The target is a DUF433 domain-containing protein, and the binder is an antibody Fv with a heavy and a light chain.

Target sequence: MQKKLIVSDPKIMMGKPVIAGTRITVEMILEKLSAGETVEQIRLTREAILAALAFAAQALRADVIYPVAEAVS

Starting design: VH: QVQLVQSGAEVKKPGSSVKVSCKASGYTFTLNNIHWVRQAPGQGLEWMGWISPNSGMTQYNEKFKGRVTITADKSTSTAYMELSSLRSEDTAVYYCARQSHALDYWGQGTTVTVSS VL: DIQMTQSPSSLSASVGDRVTITCKASQNIDNQLAWYQQKPGKAPKSLISSASSLASGVPSRFSGSGSGTDFTLTISSLQPEDFATYFCQQLWDSPTTFGQGTKVEIK

Co-folded model of the target and the binder:
């Protein structure tokens, strides 16, 4: 039986995608990486971090998310 | 710019139902859960439930279990909350709100008055 | 359910005062705490997420601190537009719950 590393439980973190068995959201992982934390500094398995990145990449392909052009005011 | 625009005020009789709409714009509707929160006159905020427009997953406050139904229509970027078997204590302002790390954008509110 | 208890329920303050509002969770919620401002007849406005992250466009006189069970919203120098009711909310577990609110009134 295969278990997914990224799960959503409506009772946990308001249903946000998390690493299975934790309350660490895919968003938190992306935010840590974007802030310059290394994979080693994030205290999760390499497989979990890669699963979070794969989930995020798939979400981008399913929904088009483009940076908003900066408006000159 | 993110905007949530709700349907207009409703006056209802006890025992009836109300369905409030919440039209989202300025972002990709399927990226964020939509919450429904109500506020009775002079009272605090009471969470009713949320929906993921992407998956259709919902969670409801047990207090309202069986009376509240939350839905979303991706094609119109609109969330709905229906409250059935209305009672006088359901008189409140009903808000929709988008979830990020918090409820970062709120609709203007829809006043529902339940009176005999 | 996680109960959120705010203190005080109301307070009177003058423009320029430092105002502190506390919020206590009945169990550990890590940093999954938000603060909102609500003026009469208006929807709540997000002030702070994740206990300490200021929402876009919120003046720097607002700050949040705490983790675990004890949280604080601070207004460093109260302005006329800050007279409102403030709510905390935990987003750790379902059902998400709000504090009962703190009304900040002009003295």
């Amino acid at each position: 039986m295969q278990k997914k590393l990224i799960v959503s439980d409506p009772k946990i973190m308001m249903g946000k995608p998390v690493i299975a068995g934790t309350r660490i959201t895919v968003e938190m992982i992306l935010e840590k990486l974007s802030a310059g934390e290394t994979v080693e500094q994030i205290r999760l398995t390499r497989e979990a971090i890669l699963a979070a990145l794969a989930f995020a990449a798939q979400a981008l392909r399913a929904d088009v998310i483009y940076p908003v052009a900066e408006a000159v005011s | 710019q993110v905007q949530l625009v709700q349907s207009g005020a409703e006056v209802k009789k006890p025992g009836s139902s109300v369905k409030v709409s919440c039209k989202a714009s300025g972002y990709t509707f399927t990226l964020n859960n939509i919450h429904w929160v109500r506020q009775a006159p002079g009272q605090g905020l009471e969470w009713m439930g949320w929906i993921s427009p992407n998956s259709g997953m919902t969670q409801y406050n047990e207090k309202f279990k069986g009376r509240v139904t939350i839905t979303a229509d991706k094609s119109t970027s609109t969330a709905y909350m229906e409250l059935s078997s209305l009672r006088s204590e359901d008189t409140a302002v009903y808000y929709c709100a988008r979830q990020s790390h918090a409820l970062d954008y709120w609709g203007q509110g829809t006043t529902v008055t339940v009176s005999s | 359910d996680i109960q959120m208890t705010q203190s005080p329920s109301s307070l009177s303050a003058s423009v320029g005062d430092r105002v502190t509002i506390t919020c206590k969770a009945s169990q550990n919620i890590d940093n999954q705490l938000a603060w909102y401002q609500q003026k009469p007849g208006k929807a709540p406005k997000s002030l702070i997420s994740s206990a300490s992250s200021l929402a876009s466009g919120v003046p720097s006189r607002f700050s949040g601190s705490g983790s675990g069970t004890d949280f604080t919203l601070t207004i460093s120098s109260l302005q006329p537009e800050d007279f409102a009711t403030y709510f905390c909310q935990q987003l750790w577990d379902s059902p998400t719950t709000f504090g009962q609110g703190t009304k900040v009134e002009i003295k």

The site combines target loops, including Pro10 through Lys16 and Arg23, with helical surface around Glu27 to Glu31 and Phe55 to Asp63. Binder residues are marked heavy or light and numbered sequentially along each chain. All structures and binding effects are computed, not measured, and may be mistaken.

In which direction do heavy asparagine 54 to threonine, heavy glutamine 99 to alanine and light tryptophan 92 to asparagine together push binding?

Prediction: Downward. Neither the start nor this candidate, altered in CDR-H2, H3 and L3, can be placed reliably on the target, so contacts offer no explanation. The start remains the running best.

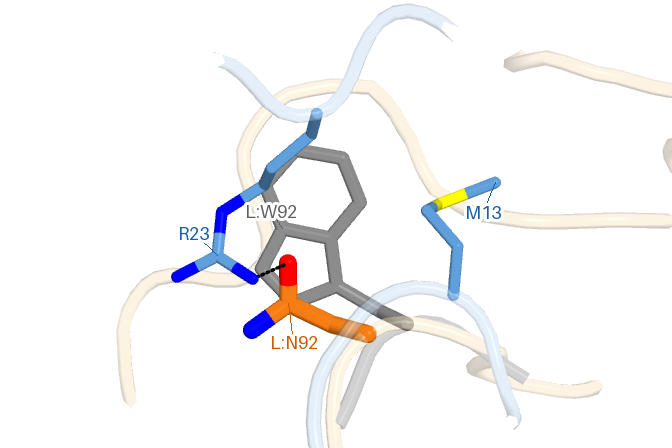
Light tryptophan 92 (gray, old) to asparagine (orange, new), with target Met13 and Arg23 in blue. The close-ups each come from a single predicted structure, whose polar contacts are dashed; the text counts only contacts that most of the models share.

Good or bad for binding: heavy histidine 35 to valine?

Prediction: Bad. A small branched side chain replaces a polar ring in CDR-H1, but without a dependable pose for either design, the cause stays open.

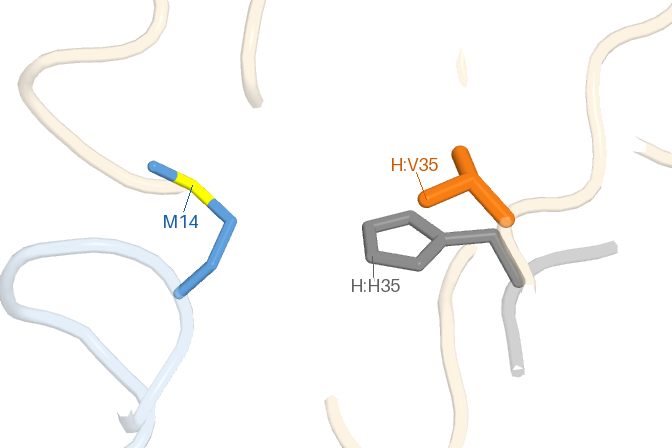
Heavy histidine 35 to valine, beside target Met14.

Does combining heavy threonine 30 to asparagine, heavy glutamine 99 to aspartate and heavy histidine 101 to phenylalanine weaken the interaction?

Prediction: No, it tightens, and this candidate becomes the running best. A credible pose now emerges. In CDR-H1, heavy Asn30 hydrogen-bonds to the backbone of target Ala59 and rests against Asp63, which its own backbone also bonds. In CDR-H3, heavy Asp99 forms a salt bridge with target Lys16, while heavy Phe101 lies against target Glu27, Met28 and Glu31. Charge pairing and ring packing plausibly help, but no swap can be credited alone.

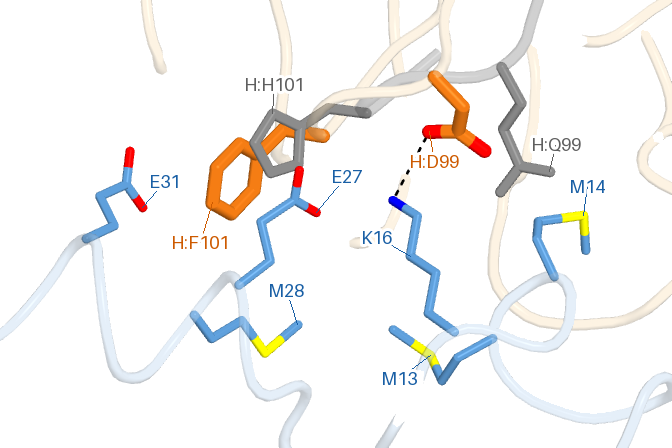
Heavy histidine 101 to phenylalanine and glutamine 99 to aspartate, with target Lys16, Glu27, Met28 and Glu31.

In which direction does heavy glutamine 59 to tyrosine push binding?

Prediction: Upward, and the swap is carried forward. Glutamine at this CDR-H2 position meets only target Pro10, whereas tyrosine also reaches Lys11. Its flat face probably suits the proline ring and lysine's hydrocarbon stem. Heavy Asp99 loses its packing against target Lys16 but keeps the salt bridge.

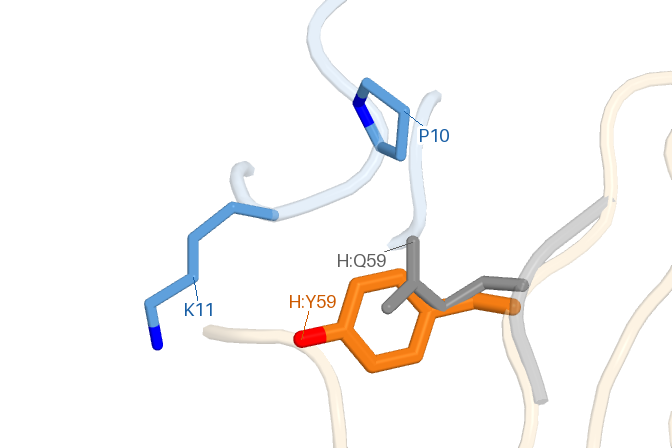
Heavy glutamine 59 to tyrosine, with target Pro10 and Lys11.

Good or bad for binding: light serine 94 to threonine?

Prediction: Bad. In CDR-L3, both residues hydrogen-bond to the backbone of target Pro10 and Lys11, but threonine drops a further bond from its own backbone to Lys11. The added methyl may fit awkwardly so close to the target loop.

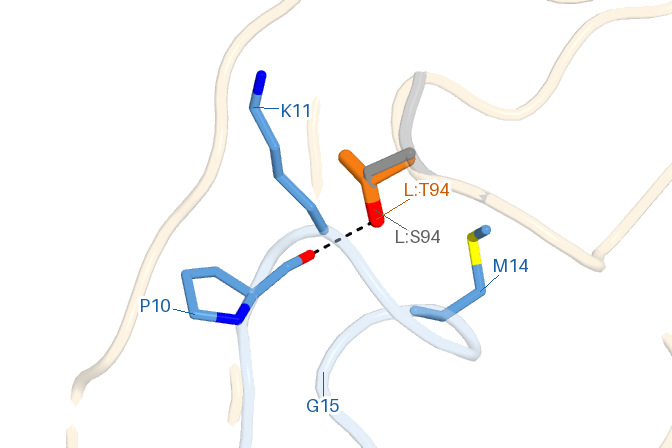
Light serine 94 to threonine, near target Pro10 and Lys11.

Does light serine 94 to arginine weaken the interaction?

Prediction: Yes, greatly. Where serine bonds to target Pro10 and Lys11, arginine leaves no trustworthy pose. Together with the threonine result, this suggests room for only a small side chain.

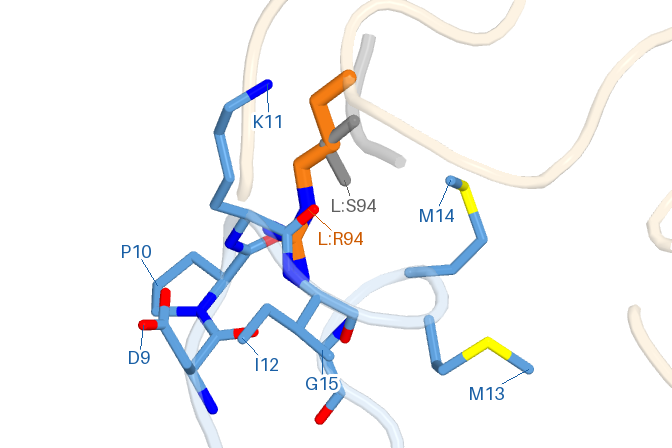
Light serine 94 to arginine, overlaid on the earlier pose beside target Asp9 through Gly15.

Which way does heavy tryptophan 50 to leucine move binding?

Prediction: Downward. This CDR-H2 tryptophan spans target Pro10, Met14 and Gly15, while leucine reaches only Met14. Covering the loop seems to take a broad ring as well as hydrophobicity.

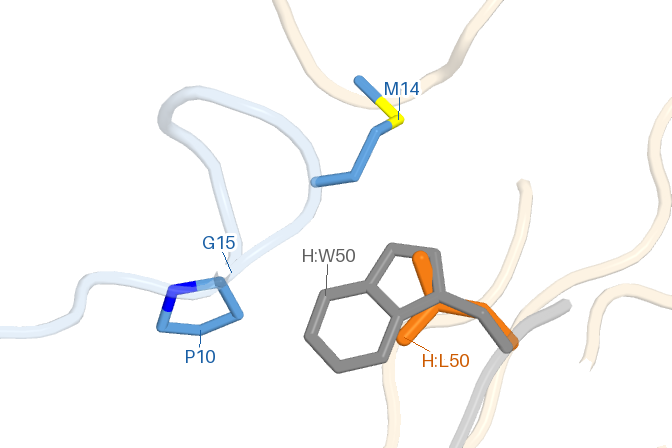
Heavy tryptophan 50 to leucine, with target Pro10, Met14 and Gly15.

Good or bad for binding: heavy tyrosine 27 to glutamine, heavy tyrosine 59 to histidine and light tryptophan 92 to phenylalanine together?

Prediction: Bad. Heavy position 27 only grazes the target either way, and light Phe92 preserves the contacts with target Met13 and Arg23. Heavy His59 keeps target Pro10 but loses Lys11. Elsewhere, heavy Leu31 gains target Ile65, while hydrogen bonds from heavy Asn30 to target Ala59 and light Ser94 to target Pro10 disappear. The blame cannot be assigned to one swap.

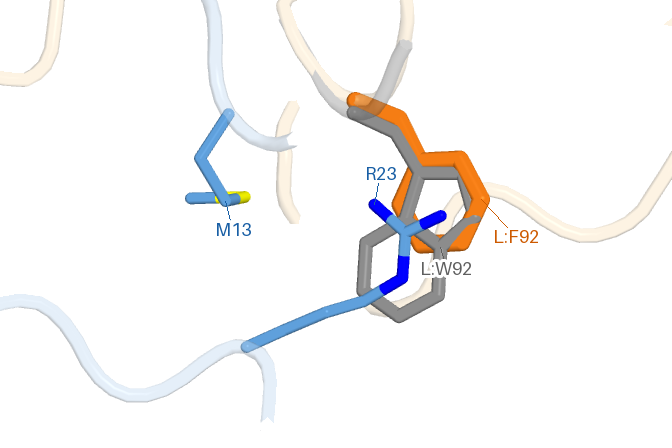
Light tryptophan 92 to phenylalanine, with target Met13 and Arg23.

Does light aspartate 93 to tryptophan weaken the interaction?

Prediction: Yes, it does. This CDR-L3 aspartate forms a salt bridge with target Arg23. Tryptophan leans against the same arginine, which apparently cannot make up for the lost charge pair.

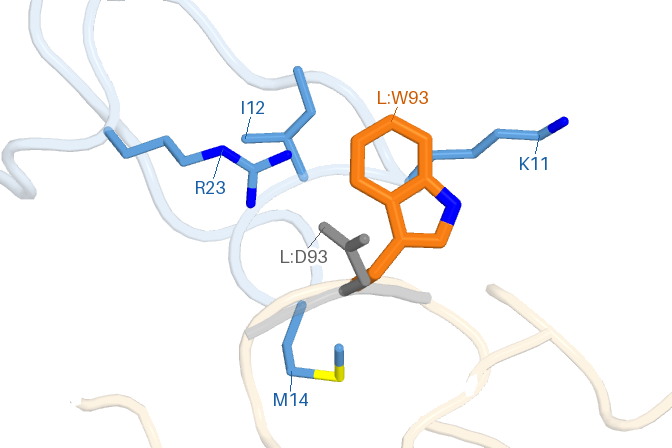
Light aspartate 93 to tryptophan, near target Lys11 and Arg23.

In which direction does heavy asparagine 30 to arginine push binding?

Prediction: Steeply downward. Asparagine fits against target Ala59 and Asp63, but the arginine candidate has no reliable placement. A long side chain may be hard to accommodate against this helix, even with an acid nearby.

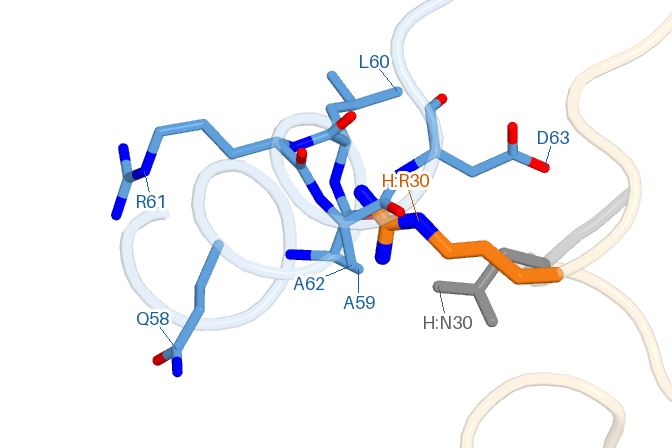
Heavy asparagine 30 to arginine, overlaid on the earlier pose beside target Gln58 through Asp63.

Good or bad for binding: heavy aspartate 99 to glutamate?

Prediction: Bad. Glutamate keeps the salt bridge to target Lys16 and adds contact with Met14, and the backbone of heavy Ser100 gains a bond to that lysine. However, heavy Asn30 loses its hydrogen bonds to the target, and heavy Leu31 leaves target Ala59. The longer acid may shift the binder at CDR-H1's expense.

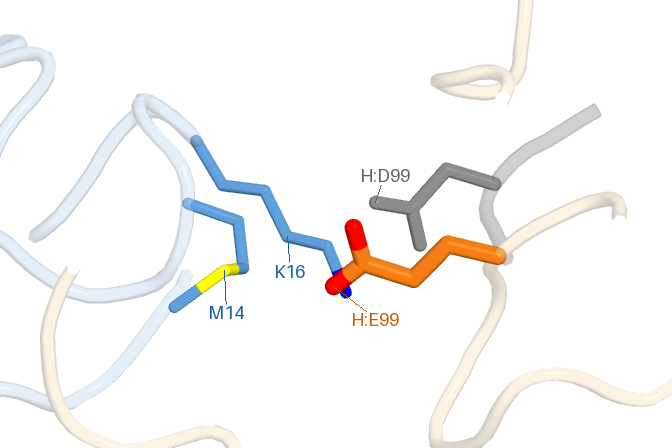
Heavy aspartate 99 to glutamate, with target Met14 and Lys16.

Do heavy asparagine 30 to leucine, heavy tyrosine 59 to serine and heavy phenylalanine 101 to leucine together weaken the interaction?

Prediction: Yes, severely. Heavy Leu30 gives up asparagine's hydrogen bonds and merely brushes target Ala62, heavy Ser59 makes no lasting contact, and heavy Leu101 loses target Met28. Heavy Ser100 gains a backbone bond to target Lys16, but light Ser94 loses its bond to target Pro10. The combined losses probably explain the drop.

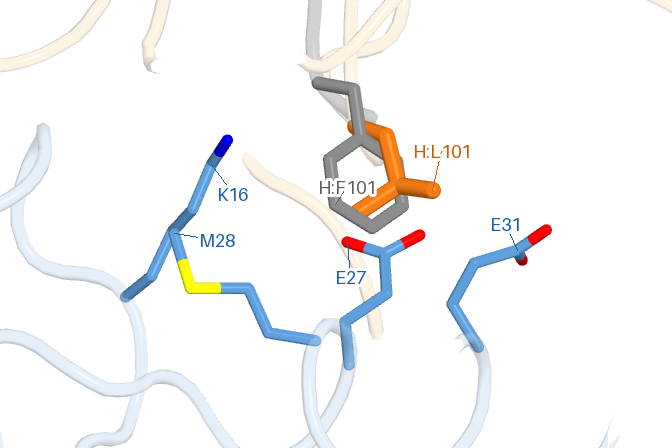
Heavy phenylalanine 101 to leucine, with target Glu27, Met28 and Glu31.

Which way does heavy asparagine 33 to tryptophan move binding?

Prediction: Sharply downward. This CDR-H1 asparagine hydrogen-bonds to the backbone of target Met14. With tryptophan no convincing pose is found, perhaps because the bulky ring prevents such a close approach.

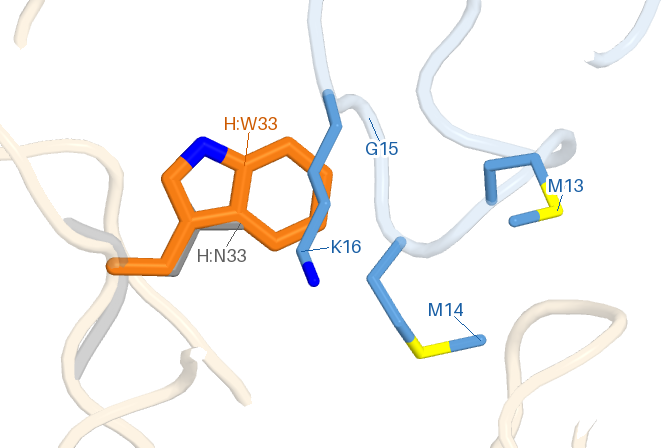
Heavy asparagine 33 to tryptophan, overlaid on the earlier pose beside target Met13 through Lys16.

Good or bad for binding: heavy phenylalanine 101 to tyrosine?

Prediction: Very bad. Tyrosine retains the packing against target Glu27, Met28 and Glu31 and even adds a hydrogen bond to the Glu27 backbone, so the contacts do not explain the result. One possibility is that burying the hydroxyl costs more than its bond returns.

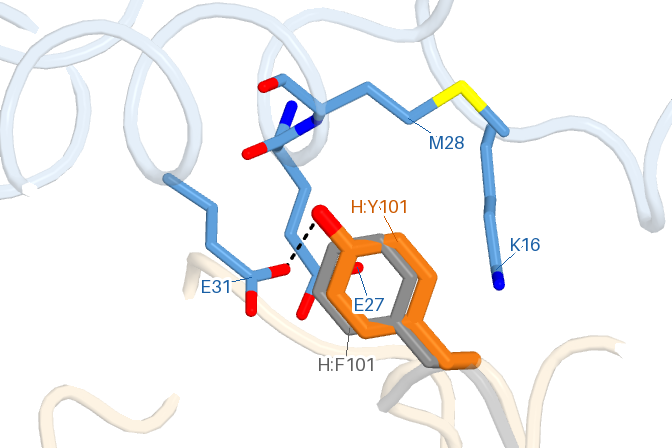
Heavy phenylalanine 101 to tyrosine, with target Glu27, Met28 and Glu31.

Does heavy methionine 57 to tryptophan weaken the interaction?

Prediction: Yes, it loosens. Either side chain at this CDR-H2 position touches target Pro10, but with tryptophan, heavy Asn30 loses its hold on target Ala59 and Asp63. The rigid ring may nudge the binder away from that helix.

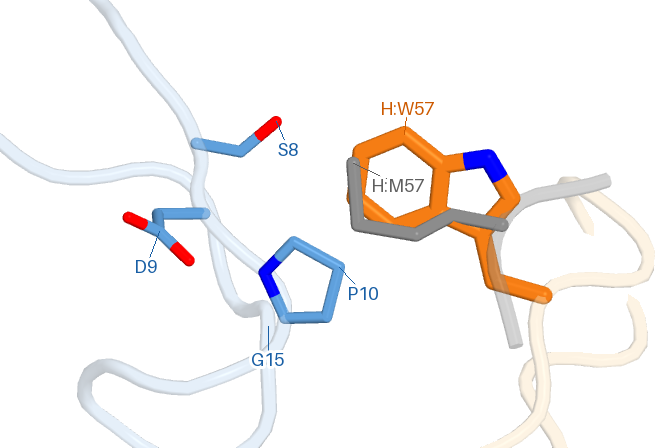
Heavy methionine 57 to tryptophan, near target Ser8, Asp9 and Pro10.

In which direction does heavy asparagine 54 to methionine push binding?

Prediction: Upward, giving a new running best. Asparagine at this CDR-H2 position hardly reaches target Phe55, whereas methionine settles against both Phe55 and Ala59. A flexible, nonpolar side chain likely suits this hydrophobic patch well enough to outweigh the lost bond from the heavy Asn30 backbone to target Asp63.

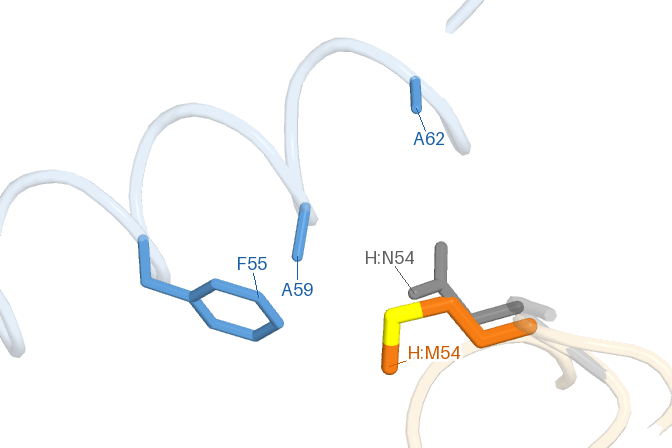
Heavy asparagine 54 to methionine, with target Phe55, Ala59 and Ala62.

Good or bad for binding: heavy serine 100 to tyrosine?

Prediction: Very bad. This CDR-H3 serine hydrogen-bonds to target Glu27, and with tyrosine the pose becomes uncertain. Both carry a hydroxyl, but tyrosine's sits on a large ring that probably does not fit.

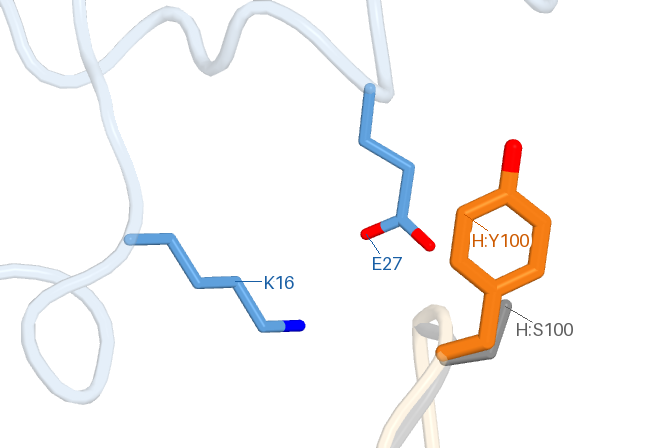
Heavy serine 100 to tyrosine, overlaid on the earlier pose beside target Lys16 and Glu27.

The best design overall carries five heavy-chain swaps: threonine 30 to asparagine, asparagine 54 to methionine, glutamine 59 to tyrosine, glutamine 99 to aspartate and histidine 101 to phenylalanine. It is predicted to bind far better than the start, with moderate confidence in the modelled interface.

Final design: VH: QVQLVQSGAEVKKPGSSVKVSCKASGYTFNLNNIHWVRQAPGQGLEWMGWISPMSGMTYYNEKFKGRVTITADKSTSTAYMELSSLRSEDTAVYYCARDSFALDYWGQGTTVTVSS VL: DIQMTQSPSSLSASVGDRVTITCKASQNIDNQLAWYQQKPGKAPKSLISSASSLASGVPSRFSGSGSGTDFTLTISSLQPEDFATYFCQQLWDSPTTFGQGTKVEIK

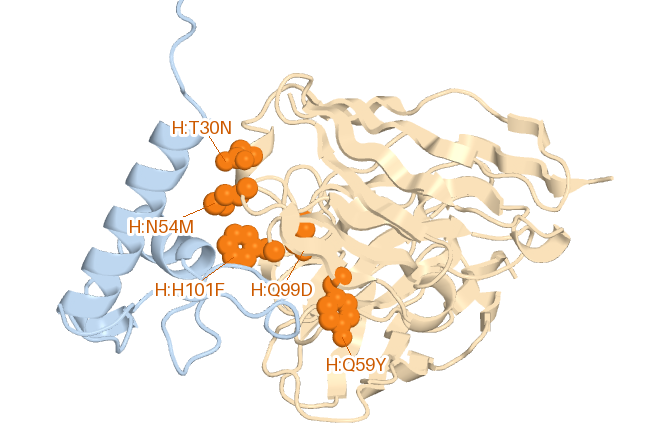
The whole final complex, with the target pale blue, the binder pale orange and side chains that differ from the start as orange spheres.

Along the target loop from Pro10 to Gly15, the predictions favor broad aromatics at heavy Trp50 and Tyr59, flexible methionine at heavy 57, and compact hydrogen bonders at heavy Asn33 and light Ser94. Light Trp92 adds packing and backbone bonds at target Met13 and Arg23. Short acids suit the nearby positive charges, with heavy Asp99 facing target Lys16 and light Asp93 facing target Arg23.

On the helices, the predictions favor small, polar heavy Ser100 at target Glu27, the nonpolar ring of heavy Phe101 over target Met28, hydrophobic heavy Met54 against target Phe55 and Ala59, and compact heavy Asn30 beside target Asp63. They argue against bulk at heavy 30, 33 and 100 or light 94, against shrinking heavy Trp50, and against a hydroxyl on the ring at heavy 101.